# An antibody Fv against a Sordariomycetes rhodanese domain-containing protein

Our target was a rhodanese domain-containing protein from Sordariomycetes.

Target sequence: MATIGSLERVSAASLSQILLGAKERAASGDPTIAIIDVRDDDYIGGHIKGSVNVPSRTLDAMLPTLVRQLQDKETVVFHCALSQQRGPAAALRYIREKEAVERAAAEKKEAAAGADGVDQEGGGGGGGGGGGDGKVQKVVVLDRGFVGWQEVYGTDERLTEGYRKELWEDGYQG

Starting Fv, with VH and VL each numbered sequentially: VH: QVQLVQSGAEVAKPGTSVKLSCKASGYTSFDLPFQWVKQRPGQGLEWIGTILAGPRLAGYAQKFQGKATLTADKSSKTVYMHLSSLASEDSAVYYCAREAEDDYGGMGYWGQGTSVTVSS VL: DIVMTQSHLSMSTSLGDPVSITCKASQDIFGDVAWYQQKPGQSPRRLIYSAIKRSIGVPDRFTGSGAGTDFTFTISSVQAEDLAVYYCQQDYSAPWTFGGGTKLEIK

The two are predicted to dock like this:
Amino acid sequence: MATIGSLERVSAASLSQILLGAKERAASGDPTIAIIDVRDDDYIGGHIKGSVNVPSRTLDAMLPTLVRQLQDKETVVFHCALSQQRGPAAALRYIREKEAVERAAAEKKEAAAGADGVDQEGGGGGGGGGGGDGKVQKVVVLDRGFVGWQEVYGTDERLTEGYRKELWEDGYQG
Amino acid sequence: QVQLVQSGAEVAKPGTSVKLSCKASGYTSFDLPFQWVKQRPGQGLEWIGTILAGPRLAGYAQKFQGKATLTADKSSKTVYMHLSSLASEDSAVYYCAREAEDDYGGMGYWGQGTSVTVSS
Amino acid sequence: DIVMTQSHLSMSTSLGDPVSITCKASQDIFGDVAWYQQKPGQSPRRLIYSAIKRSIGVPDRFTGSGAGTDFTFTISSVQAEDLAVYYCQQDYSAPWTFGGGTKLEIK
Repeated sequence: MATIGSLERVSAASLSQILLGAKERAASGDPTIAIIDVRDDDYIGGHIKGSVNVPSRTLDAMLPTLVRQLQDKETVVFHCALSQQRGPAAALRYIREKEAVERAAAEKKEAAAGADGVDQEGGGGGGGGGGGDGKVQKVVVLDRGFVGWQEVYGTDERLTEGYRKELWEDGYQG
Repeated sequence: QVQLVQSGAEVAKPGTSVKLSCKASGYTSFDLPFQWVKQRPGQGLEWIGTILAGPRLAGYAQKFQGKATLTADKSSKTVYMHLSSLASEDSAVYYCAREAEDDYGGMGYWGQGTSVTVSS
Repeated sequence: DIVMTQSHLSMSTSLGDPVSITCKASQDIFGDVAWYQQKPGQSPRRLIYSAIKRSIGVPDRFTGSGAGTDFTFTISSVQAEDLAVYYCQQDYSAPWTFGGGTKLEIK
């Protein structure tokens, strides 16, 4: 069972290398990483390039859609300003919603198989319905959030969009 | 300043659908969340859902799952709500609304409302 | 879902008198409350946000107070144009929810 304390974290340095490497590979295919920024009124002064802002106060209503839209991503990164409260909470809620969606899908496939009266005895190979996923999506938290990110990568236009250095010169006031 | 202009009144038969629109104009980012709110005659306000127009993400109150579908067209700065399988309880005024950029909290801008009347 | 309860469906007052409208949340929402005024045939208008902050262009006689679960909206001196239905609303967590509304009437 995932908990706040068991959530995996990624450093800004590691994430930057993943994003720069993905851009080189993306010339031939889709990005494999998604970054979800759950900042609310403090979503100012820039953001990680390619990230999507899903304000934390909207998140619970968005979770079913978000799980569905991100299902093909290998890694999903959550963060807020500091990644101490909203970011970790968002990651945990996403994991729990993903598990709930997977359970519901498995139950629906099992019910449909029973309703058809089709016996599963001959279907050792999964009978086309193999409901599970063989692929485990990695859900992580960006350590130190956008505050930590911008200290290193704020001025790097390959990695940060809309950066307003003047807002950060006196440090985070959140 | 920021204006939300909604489409005109609708009269529809039970079992049909309607698509309402809400066009944003003025000095605003279209990427901020848009909200939809229902008000039945003589009754209070109900939040239907939110759409983030940029990523095309929509979330709904459970009561409106399957009833309402929110979409957006960034090029025309317009958000839409599709209401399906109309019934008498869907007769209401529907508002679009959104946050004000400088006054964060609640819904600072409201459209004029669109009346939907479902009649046999 | 967070339930927002306005205990009075209507309140009677005299012009020039103060009036206070209360709203109770079913859980701690800190200060994430907005107050709306709705006159007949009009869209809601946000008067207060973040429990205590007045929207631009809203007269000084309108104030908000409270935190946690108990919130109050006050009109210090009721005027004729203040006769409306007033709604509280939490924007702490979706689904965003409104109180049932309180209609302000003249005695």

Every structure and every change in binding you'll hear about was predicted by computer, and none was measured at the bench.

## Trial 1: VH Asp103Ser/VL Asp91Tyr

Versus the starting design, our first lead, the VH Asp103Ser/VL Asp91Tyr variant was predicted to be much the weaker binder. VH Asp103, in CDR-H3, had no steady contact with the target, but VL Asp91, in CDR-L3, had formed a salt bridge with target Arg57. The variant could not be docked with any confidence. Tyrosine is bulky and uncharged, so I'd suspect the lost charge pair, although the two replacements came together.

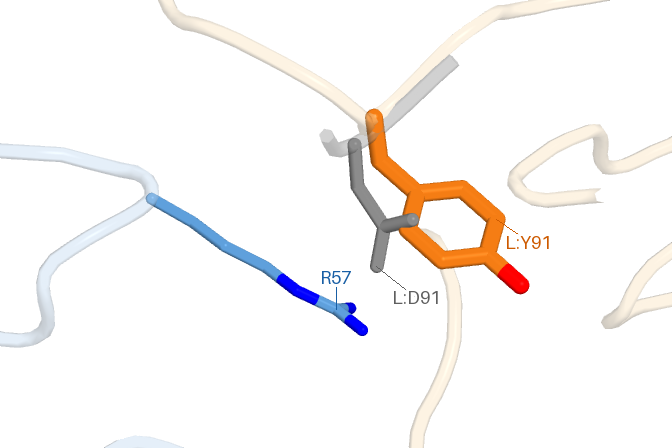
VL Asp91Tyr beside target Arg57, with the old side chain in gray, the new one in orange and the target in blue. Each close-up shows one of several predicted models, with close polar atoms joined by dashes; the text counts only contacts that most of the models share.

## Trial 2: VH Ala58Pro

Here's my read on VH Ala58Pro: probably a gain in affinity, and it became the current lead. The alanine, in CDR-H2, had made a backbone hydrogen bond to target Thr65. Proline kept that bond and also rested against the threonine. Nearby, VH Leu57 traded target Gln69 for Met62, and VH Tyr60 gained a backbone-to-backbone hydrogen bond with target Ala61. Proline restricts the backbone, so it may have held this stretch in a shape that suited the target helix.

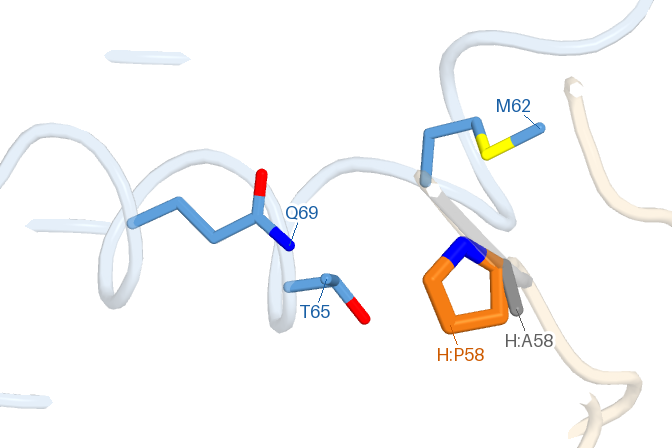
VH Ala58Pro with target Met62, Thr65 and Gln69.

## Trial 3: VH Leu57Asp/VL Ser93Glu

When VH Leu57Asp/VL Ser93Glu was swapped in, the binder ended up far weaker in the prediction, with no reliable pose. VH Leu57, in CDR-H2, had lain against target Met62, Thr65 and Leu66, while VL Ser93, in CDR-L3, had only grazed target Arg57 and Asp60. You can see two possible problems: a charge on a largely hydrophobic patch, and a glutamate near an aspartate. This trial couldn't separate them.

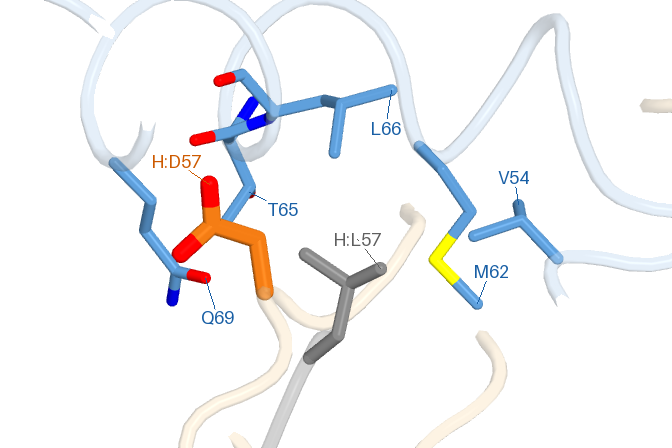
VH Leu57Asp laid onto the earlier design's pose, with target Val54, Met62, Thr65, Leu66 and Gln69.

## Trial 4: VH Leu57Gly/Tyr104Glu

Judged against the current lead, VH Leu57Gly/Tyr104Glu conferred greatly diminished predicted binding. Glycine removed the side chain that had covered target Met62, Thr65 and Leu66. Tyr104, in CDR-H3, had packed against target Asp40, Asp41 and Arg57, so glutamate would bring a negative charge up to two acidic residues. No convincing complex emerged, and either replacement could have been responsible.

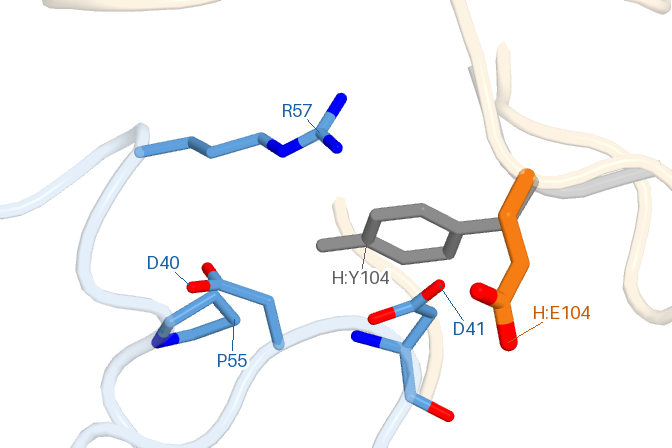
VH Tyr104Glu laid onto the earlier design's pose, with target Asp40, Asp41, Pro55 and Arg57.

## Trial 5: VH Leu52Phe/VL Asp91Glu

Versus the current lead, the VH Leu52Phe/VL Asp91Glu variant was probably a far weaker binder. VH Leu52, in CDR-H2, had nestled against target Val54, Pro55 and Met62, and VL Asp91 had paired with target Arg57. Notice that both replacements kept the chemistry and added size, yet the variant found no trustworthy pose. Perhaps the ring was crowded, or the longer acid was misplaced for the salt bridge.

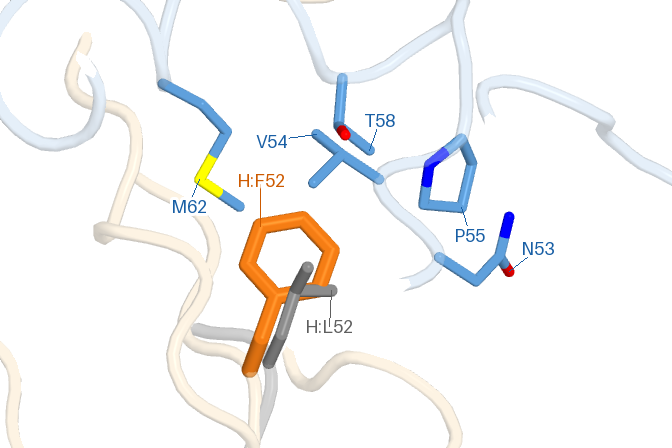
VH Leu52Phe laid onto the earlier design's pose, with target Asn53, Val54, Pro55, Thr58 and Met62.

## Trial 6: VL Tyr92Gln/Ala94Arg

My read on VL Tyr92Gln/Ala94Arg: probably a large loss in affinity, with the binding position left uncertain. Both residues sat in CDR-L3. Tyr92 had hardly touched target Arg57, whereas Ala94 had shared a backbone-to-backbone hydrogen bond with it and packed against target Thr58. Such a close approach may leave little room for a long, positive side chain, though the arginine was not tested alone.

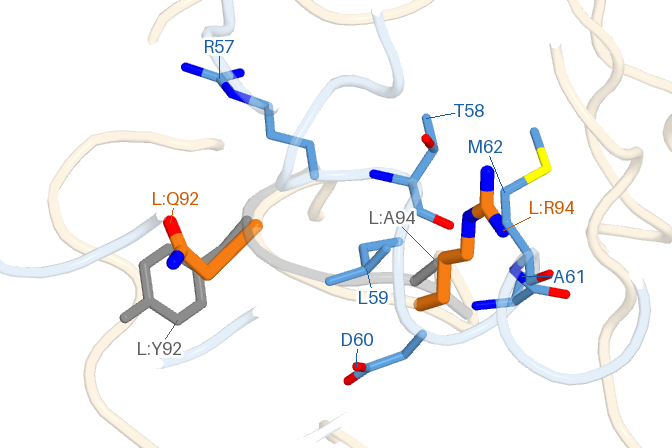
VL Tyr92Gln/Ala94Arg laid onto the earlier design's pose, with target Arg57, Thr58, Leu59, Asp60, Ala61 and Met62.

## Trial 7: VL Asp91Glu/Trp96Gln

With VL Asp91Glu/Trp96Gln swapped in, the binder was expected to be much weaker. These CDR-L3 residues had both held target Arg57: Asp91 through its salt bridge, and Trp96 by packing against it and hydrogen bonding to its backbone. The variant had no dependable pose. Glutamine can donate a hydrogen bond but lacks tryptophan's broad, flat face. Asp91Glu had now appeared in two heavy predicted losses, which made it a suspect, but each time it had company.

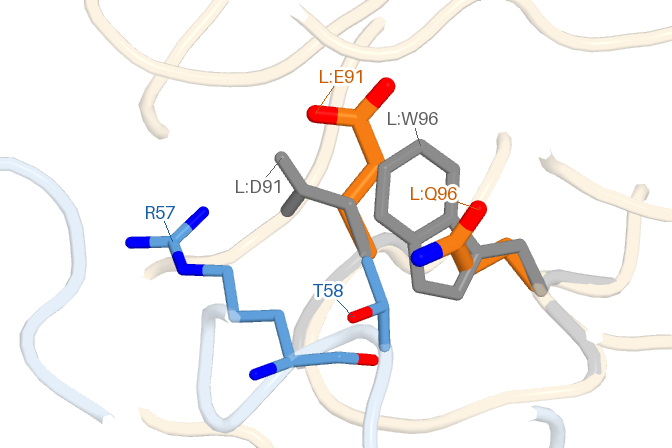
VL Asp91Glu/Trp96Gln laid onto the earlier design's pose, with target Arg57 and Thr58.

## Trial 8: VH Leu57Phe/Tyr104Asn

Judged against the current lead, VH Leu57Phe/Tyr104Asn conferred sharply diminished binding in the model. Phe57 gave up target Met62, kept Thr65 and Leu66, and reached Val52, Val54 and Gln69. Asn104 packed only against target Asp41, where tyrosine had also covered Asp40 and Arg57.

Elsewhere, VH Pro58 stopped packing against target Thr65, and hydrogen bonds disappeared between the VH Arg56 backbone and target Gln69, and between VL Trp96 and the target Arg57 backbone. My inference is that the weakened hold around Arg57 outweighed anything the phenylalanine offered.

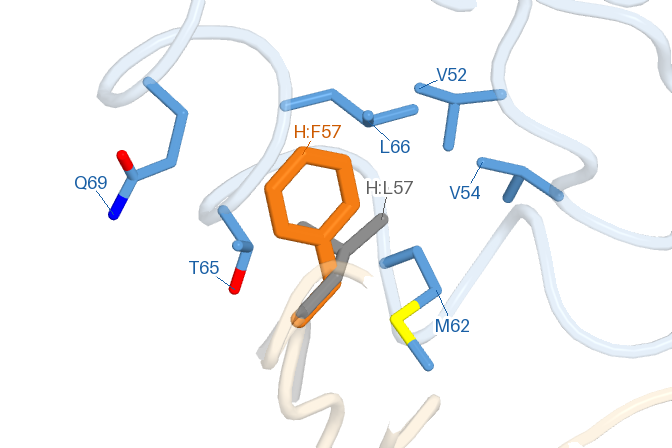
VH Leu57Phe with target Val52, Val54, Met62, Thr65, Leu66 and Gln69.

## Trial 9: VH Pro58Thr

Versus the current lead, the VH Pro58Thr variant was predicted to bind far more weakly. Threonine kept the backbone hydrogen bond to target Thr65 but lost proline's packing there. The backbone bonds from VH Tyr60 to target Ala61 and from VL Ala94 to target Arg57 also went, as did the contact of VH Leu52 with target Pro55. New contacts with target Gln69 and Ala61 apparently didn't compensate. Of alanine, proline and threonine, proline fared best, which fits the idea that its ring set the local shape.

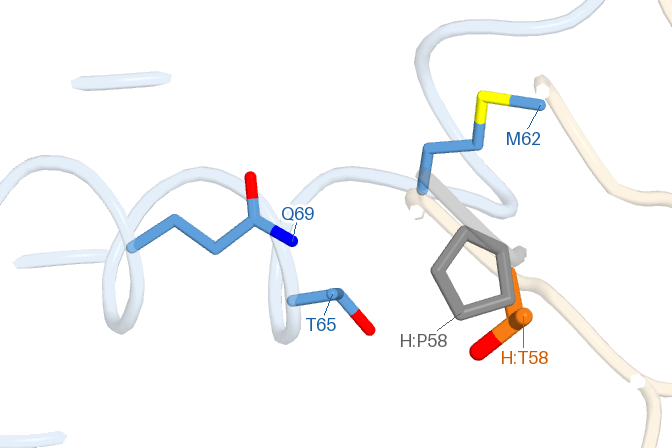
VH Pro58Thr with target Met62, Thr65 and Gln69.

## Trial 10: VH Tyr104Ser

Here's how I read VH Tyr104Ser: probably a steep loss in affinity. Tyrosine had spanned target Asp40, Asp41 and Arg57, while serine only brushed Asp41. The hydrogen bonds from VH Arg56 to target Gln69 and from VL Trp96 to the target Arg57 backbone vanished again. This time position 104 changed alone, so we could assign the loss to it. A hydroxyl on a short side chain was apparently no substitute for the ring.

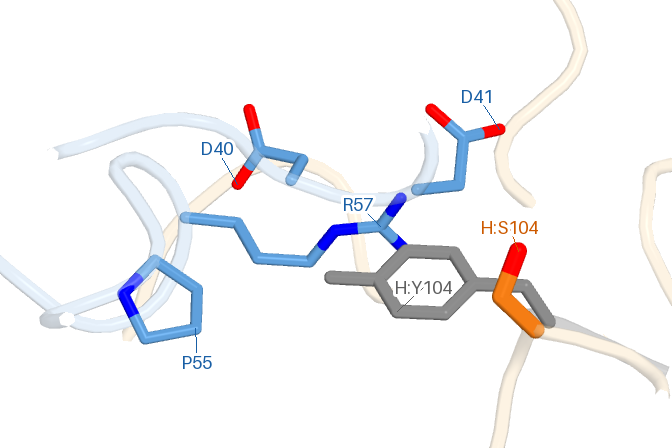
VH Tyr104Ser with target Asp40, Asp41, Pro55 and Arg57.

## Trial 11: VH Pro33Tyr/VL Tyr92Asp

Once VH Pro33Tyr/VL Tyr92Asp was swapped in, we had a stronger predicted binder, and both replacements were carried forward. VH Pro33, in CDR-H1, had made no lasting contact. Tyrosine reached a target loop, hydrogen bonding to the Asn53 backbone and packing against Pro55. VL Asp92, like the tyrosine before it, only skimmed target Arg57.

In exchange, VH Leu52 stopped packing against target Val54 and Pro55, and VH Thr50 eased off target Met62. The new tyrosine is the visible explanation, but an added negative charge near Arg57 may also have helped.

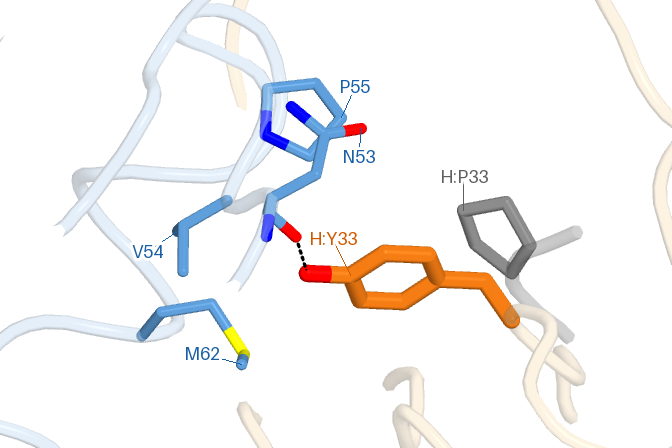
VH Pro33Tyr with target Asn53, Val54, Pro55 and Met62.

## Trial 12: VH Arg56Asn/Asp103Ser

Judged against the current lead, VH Arg56Asn/Asp103Ser conferred improved predicted binding, and the pair was kept. Position 56, in CDR-H2, made only glancing contact with target Gln69 before and after, and position 103 still had no steady partner. The contacts don't explain this gain. Since Asp103Ser was tolerated here, VL Asp91Tyr became the likelier cause of the first trial's result.

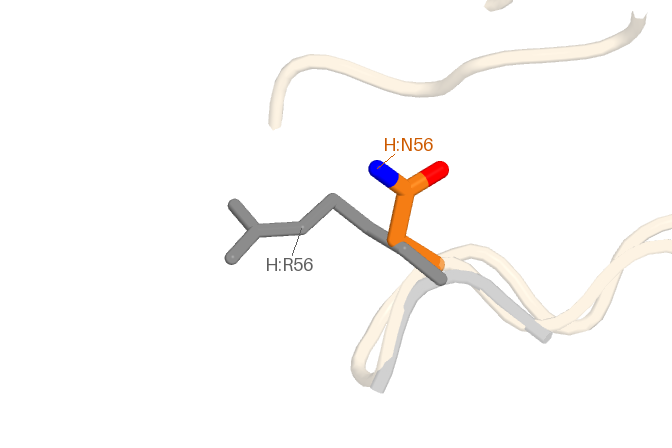
VH Arg56Asn, with no target residue close enough to be drawn.

## Trial 13: VH Thr50Leu/Leu57Trp

Versus the current lead, the VH Thr50Leu/Leu57Trp variant was probably the stronger binder, and it took over as lead. Both positions lay in CDR-H2. Thr50 had scarcely reached target Met62, whereas leucine packed against Met62 and Thr58. Leu57 by now packed only against target Gln69, but tryptophan spread across Ile36, Val52, Val54, Thr65, Leu66, Gln69 and Leu70.

VH Pro58 lost its packing on target Thr65, and VL Trp96 its hydrogen bond to the target Arg57 backbone, so neither seemed indispensable. Covering more hydrophobic surface plausibly paid for both, although I can't divide the credit between the replacements.

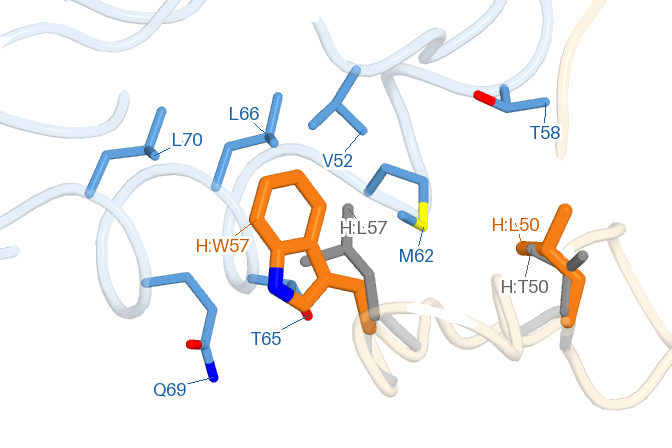
VH Thr50Leu/Leu57Trp with target Val52, Thr58, Met62, Thr65, Leu66, Gln69 and Leu70.

## Trial 14: VH Tyr104Phe

My read on VH Tyr104Phe: probably no real difference in affinity, and the current lead stayed. Tyrosine had packed against target Asp40, Asp41 and Arg57 and hydrogen bonded to Arg57. Phenylalanine kept the packing without the bond. Put that beside the serine result, and the ring appeared to matter much more than the hydroxyl.

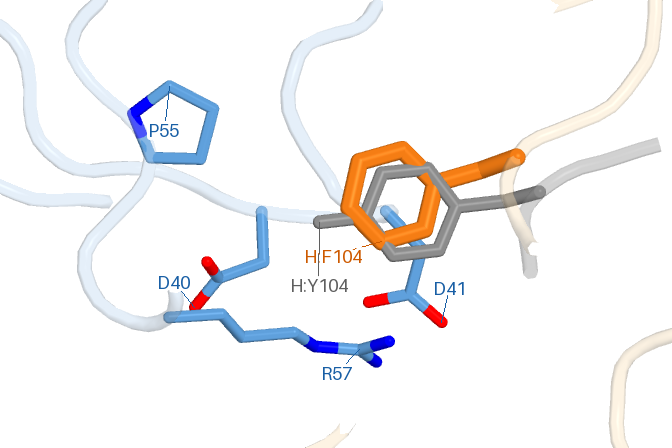
VH Tyr104Phe with target Asp40, Asp41, Pro55 and Arg57.

## Trial 15: VH Tyr104Leu/VL Ala94Asn

Swapping in VH Tyr104Leu/VL Ala94Asn left a far weaker binder, by prediction. Leucine only grazed target Asp40, Asp41 and Arg57. VL Asn94 packed against target Asp60 and Ala61, giving up alanine's backbone bond to Arg57 and its contact with Thr58.

VL Asp91 also lost a backbone hydrogen bond to target Arg57, VH Trp47 left target Ala61, and VH Trp57 exchanged target Val54 for Met62. The hold on Arg57 seemed to loosen from both chains, so I wouldn't blame either replacement alone.

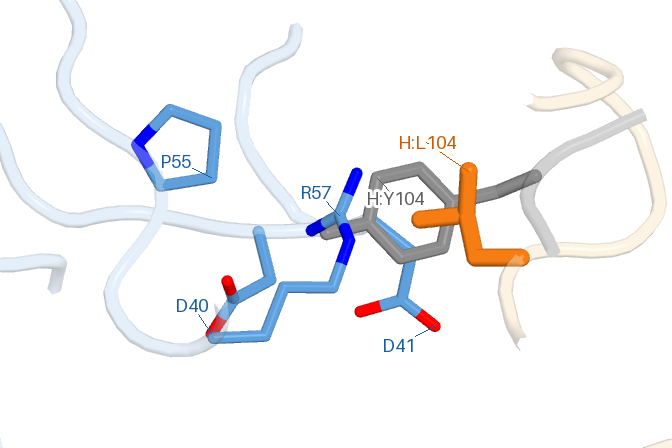
VH Tyr104Leu with target Asp40, Asp41, Pro55 and Arg57.

## Trial 16: VH Tyr104His/VL Ser93Gln

Judged against the current lead, VH Tyr104His/VL Ser93Gln conferred essentially no change in predicted binding and was not adopted. VL Gln93 preserved the hydrogen bond that serine was by then making to target Asp60. VH His104 packed only against target Asp41, losing Asp40 and Arg57. Asparagine had done much the same in a far weaker predicted binder, so contacts alone don't account for this result. Histidine's aromatic ring may have been enough.

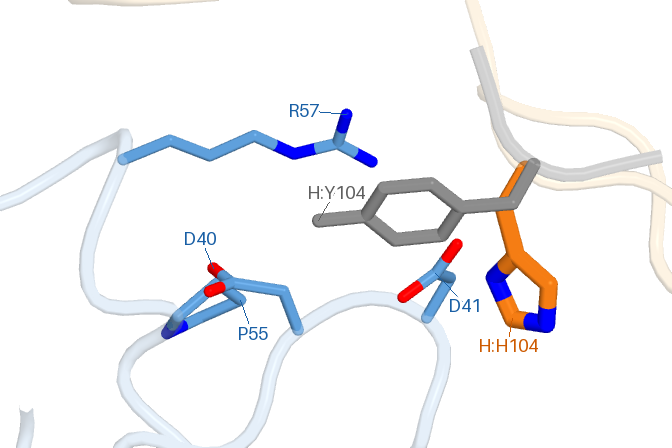
VH Tyr104His with target Asp40, Asp41, Pro55 and Arg57.

## Trial 17: VH Gly59Leu

Versus the current lead, the VH Gly59Leu variant was probably much the weaker binder. Gly59, in CDR-H2, had lightly touched target Ala61 and Met62, and with leucine the Fv could no longer be placed confidently. There may have been no room for so large a side chain against the helix, or the backbone may have needed glycine's freedom.

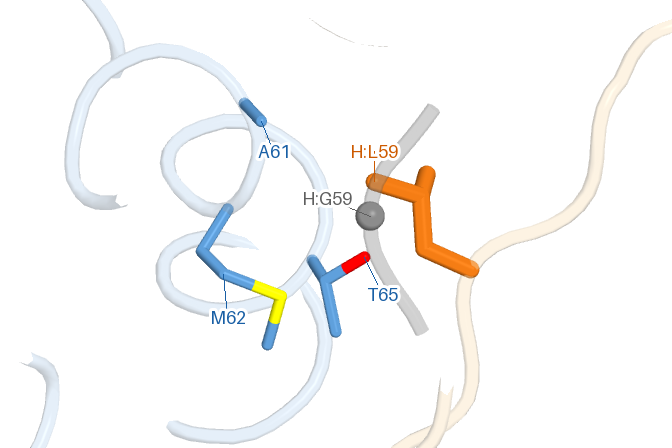
VH Gly59Leu with target Ala61, Met62 and Thr65.

## What this target wants from a binder

The best design came from trial 13 and carried VH Pro33Tyr/Thr50Leu/Arg56Asn/Leu57Trp/Ala58Pro/Asp103Ser with VL Tyr92Asp. It was predicted to bind far better than the start, with a confidently modelled interface.

Final sequence: VH: QVQLVQSGAEVAKPGTSVKLSCKASGYTSFDLYFQWVKQRPGQGLEWIGLILAGPNWPGYAQKFQGKATLTADKSSKTVYMHLSSLASEDSAVYYCAREAEDSYGGMGYWGQGTSVTVSS VL: DIVMTQSHLSMSTSLGDPVSITCKASQDIFGDVAWYQQKPGQSPRRLIYSAIKRSIGVPDRFTGSGAGTDFTFTISSVQAEDLAVYYCQQDDSAPWTFGGGTKLEIK

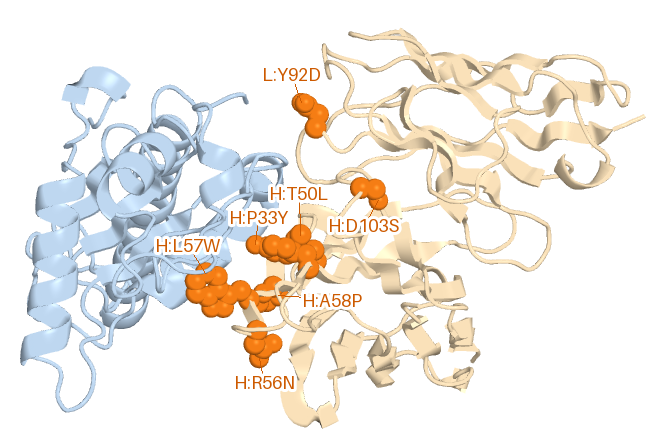
The whole final complex, with the target in pale blue, the binder in pale orange and the side chains that differ from the start as orange spheres.

So what should you take away? First, the predictions favored surrounding target Arg57. VL Asp32 and Asp91 supplied salt bridges, VL Trp96 packed against it, and the small VL Ala94 bonded to its backbone. VH 104 called for an aromatic ring, with tyrosine, phenylalanine and histidine all appearing to serve. Alongside, VL 93 needed a neutral hydrogen-bonding partner for target Asp60, either serine or glutamine.

Second, they favored hydrophobic bulk where there was room: tryptophan at VH 57 over the patch around target Val52, Leu66 and Leu70, and leucine at VH 50 against Thr58 and Met62. VH Tyr33 engaged target Asn53 and Pro55, framework VH Trp47 rested on Ala61, and VH Pro58 and Gly59 suited the close approach to the helix.

The clearest things to avoid, each predicted to be costly on its own, were serine at VH 104, threonine at VH 58 and leucine at VH 59. On the less direct evidence of paired replacements, the predictions also argued against other non-aromatic residues at VH 104, aspartate or glycine at VH 57, larger side chains at VL 94, and replacing VL Asp91 or Trp96.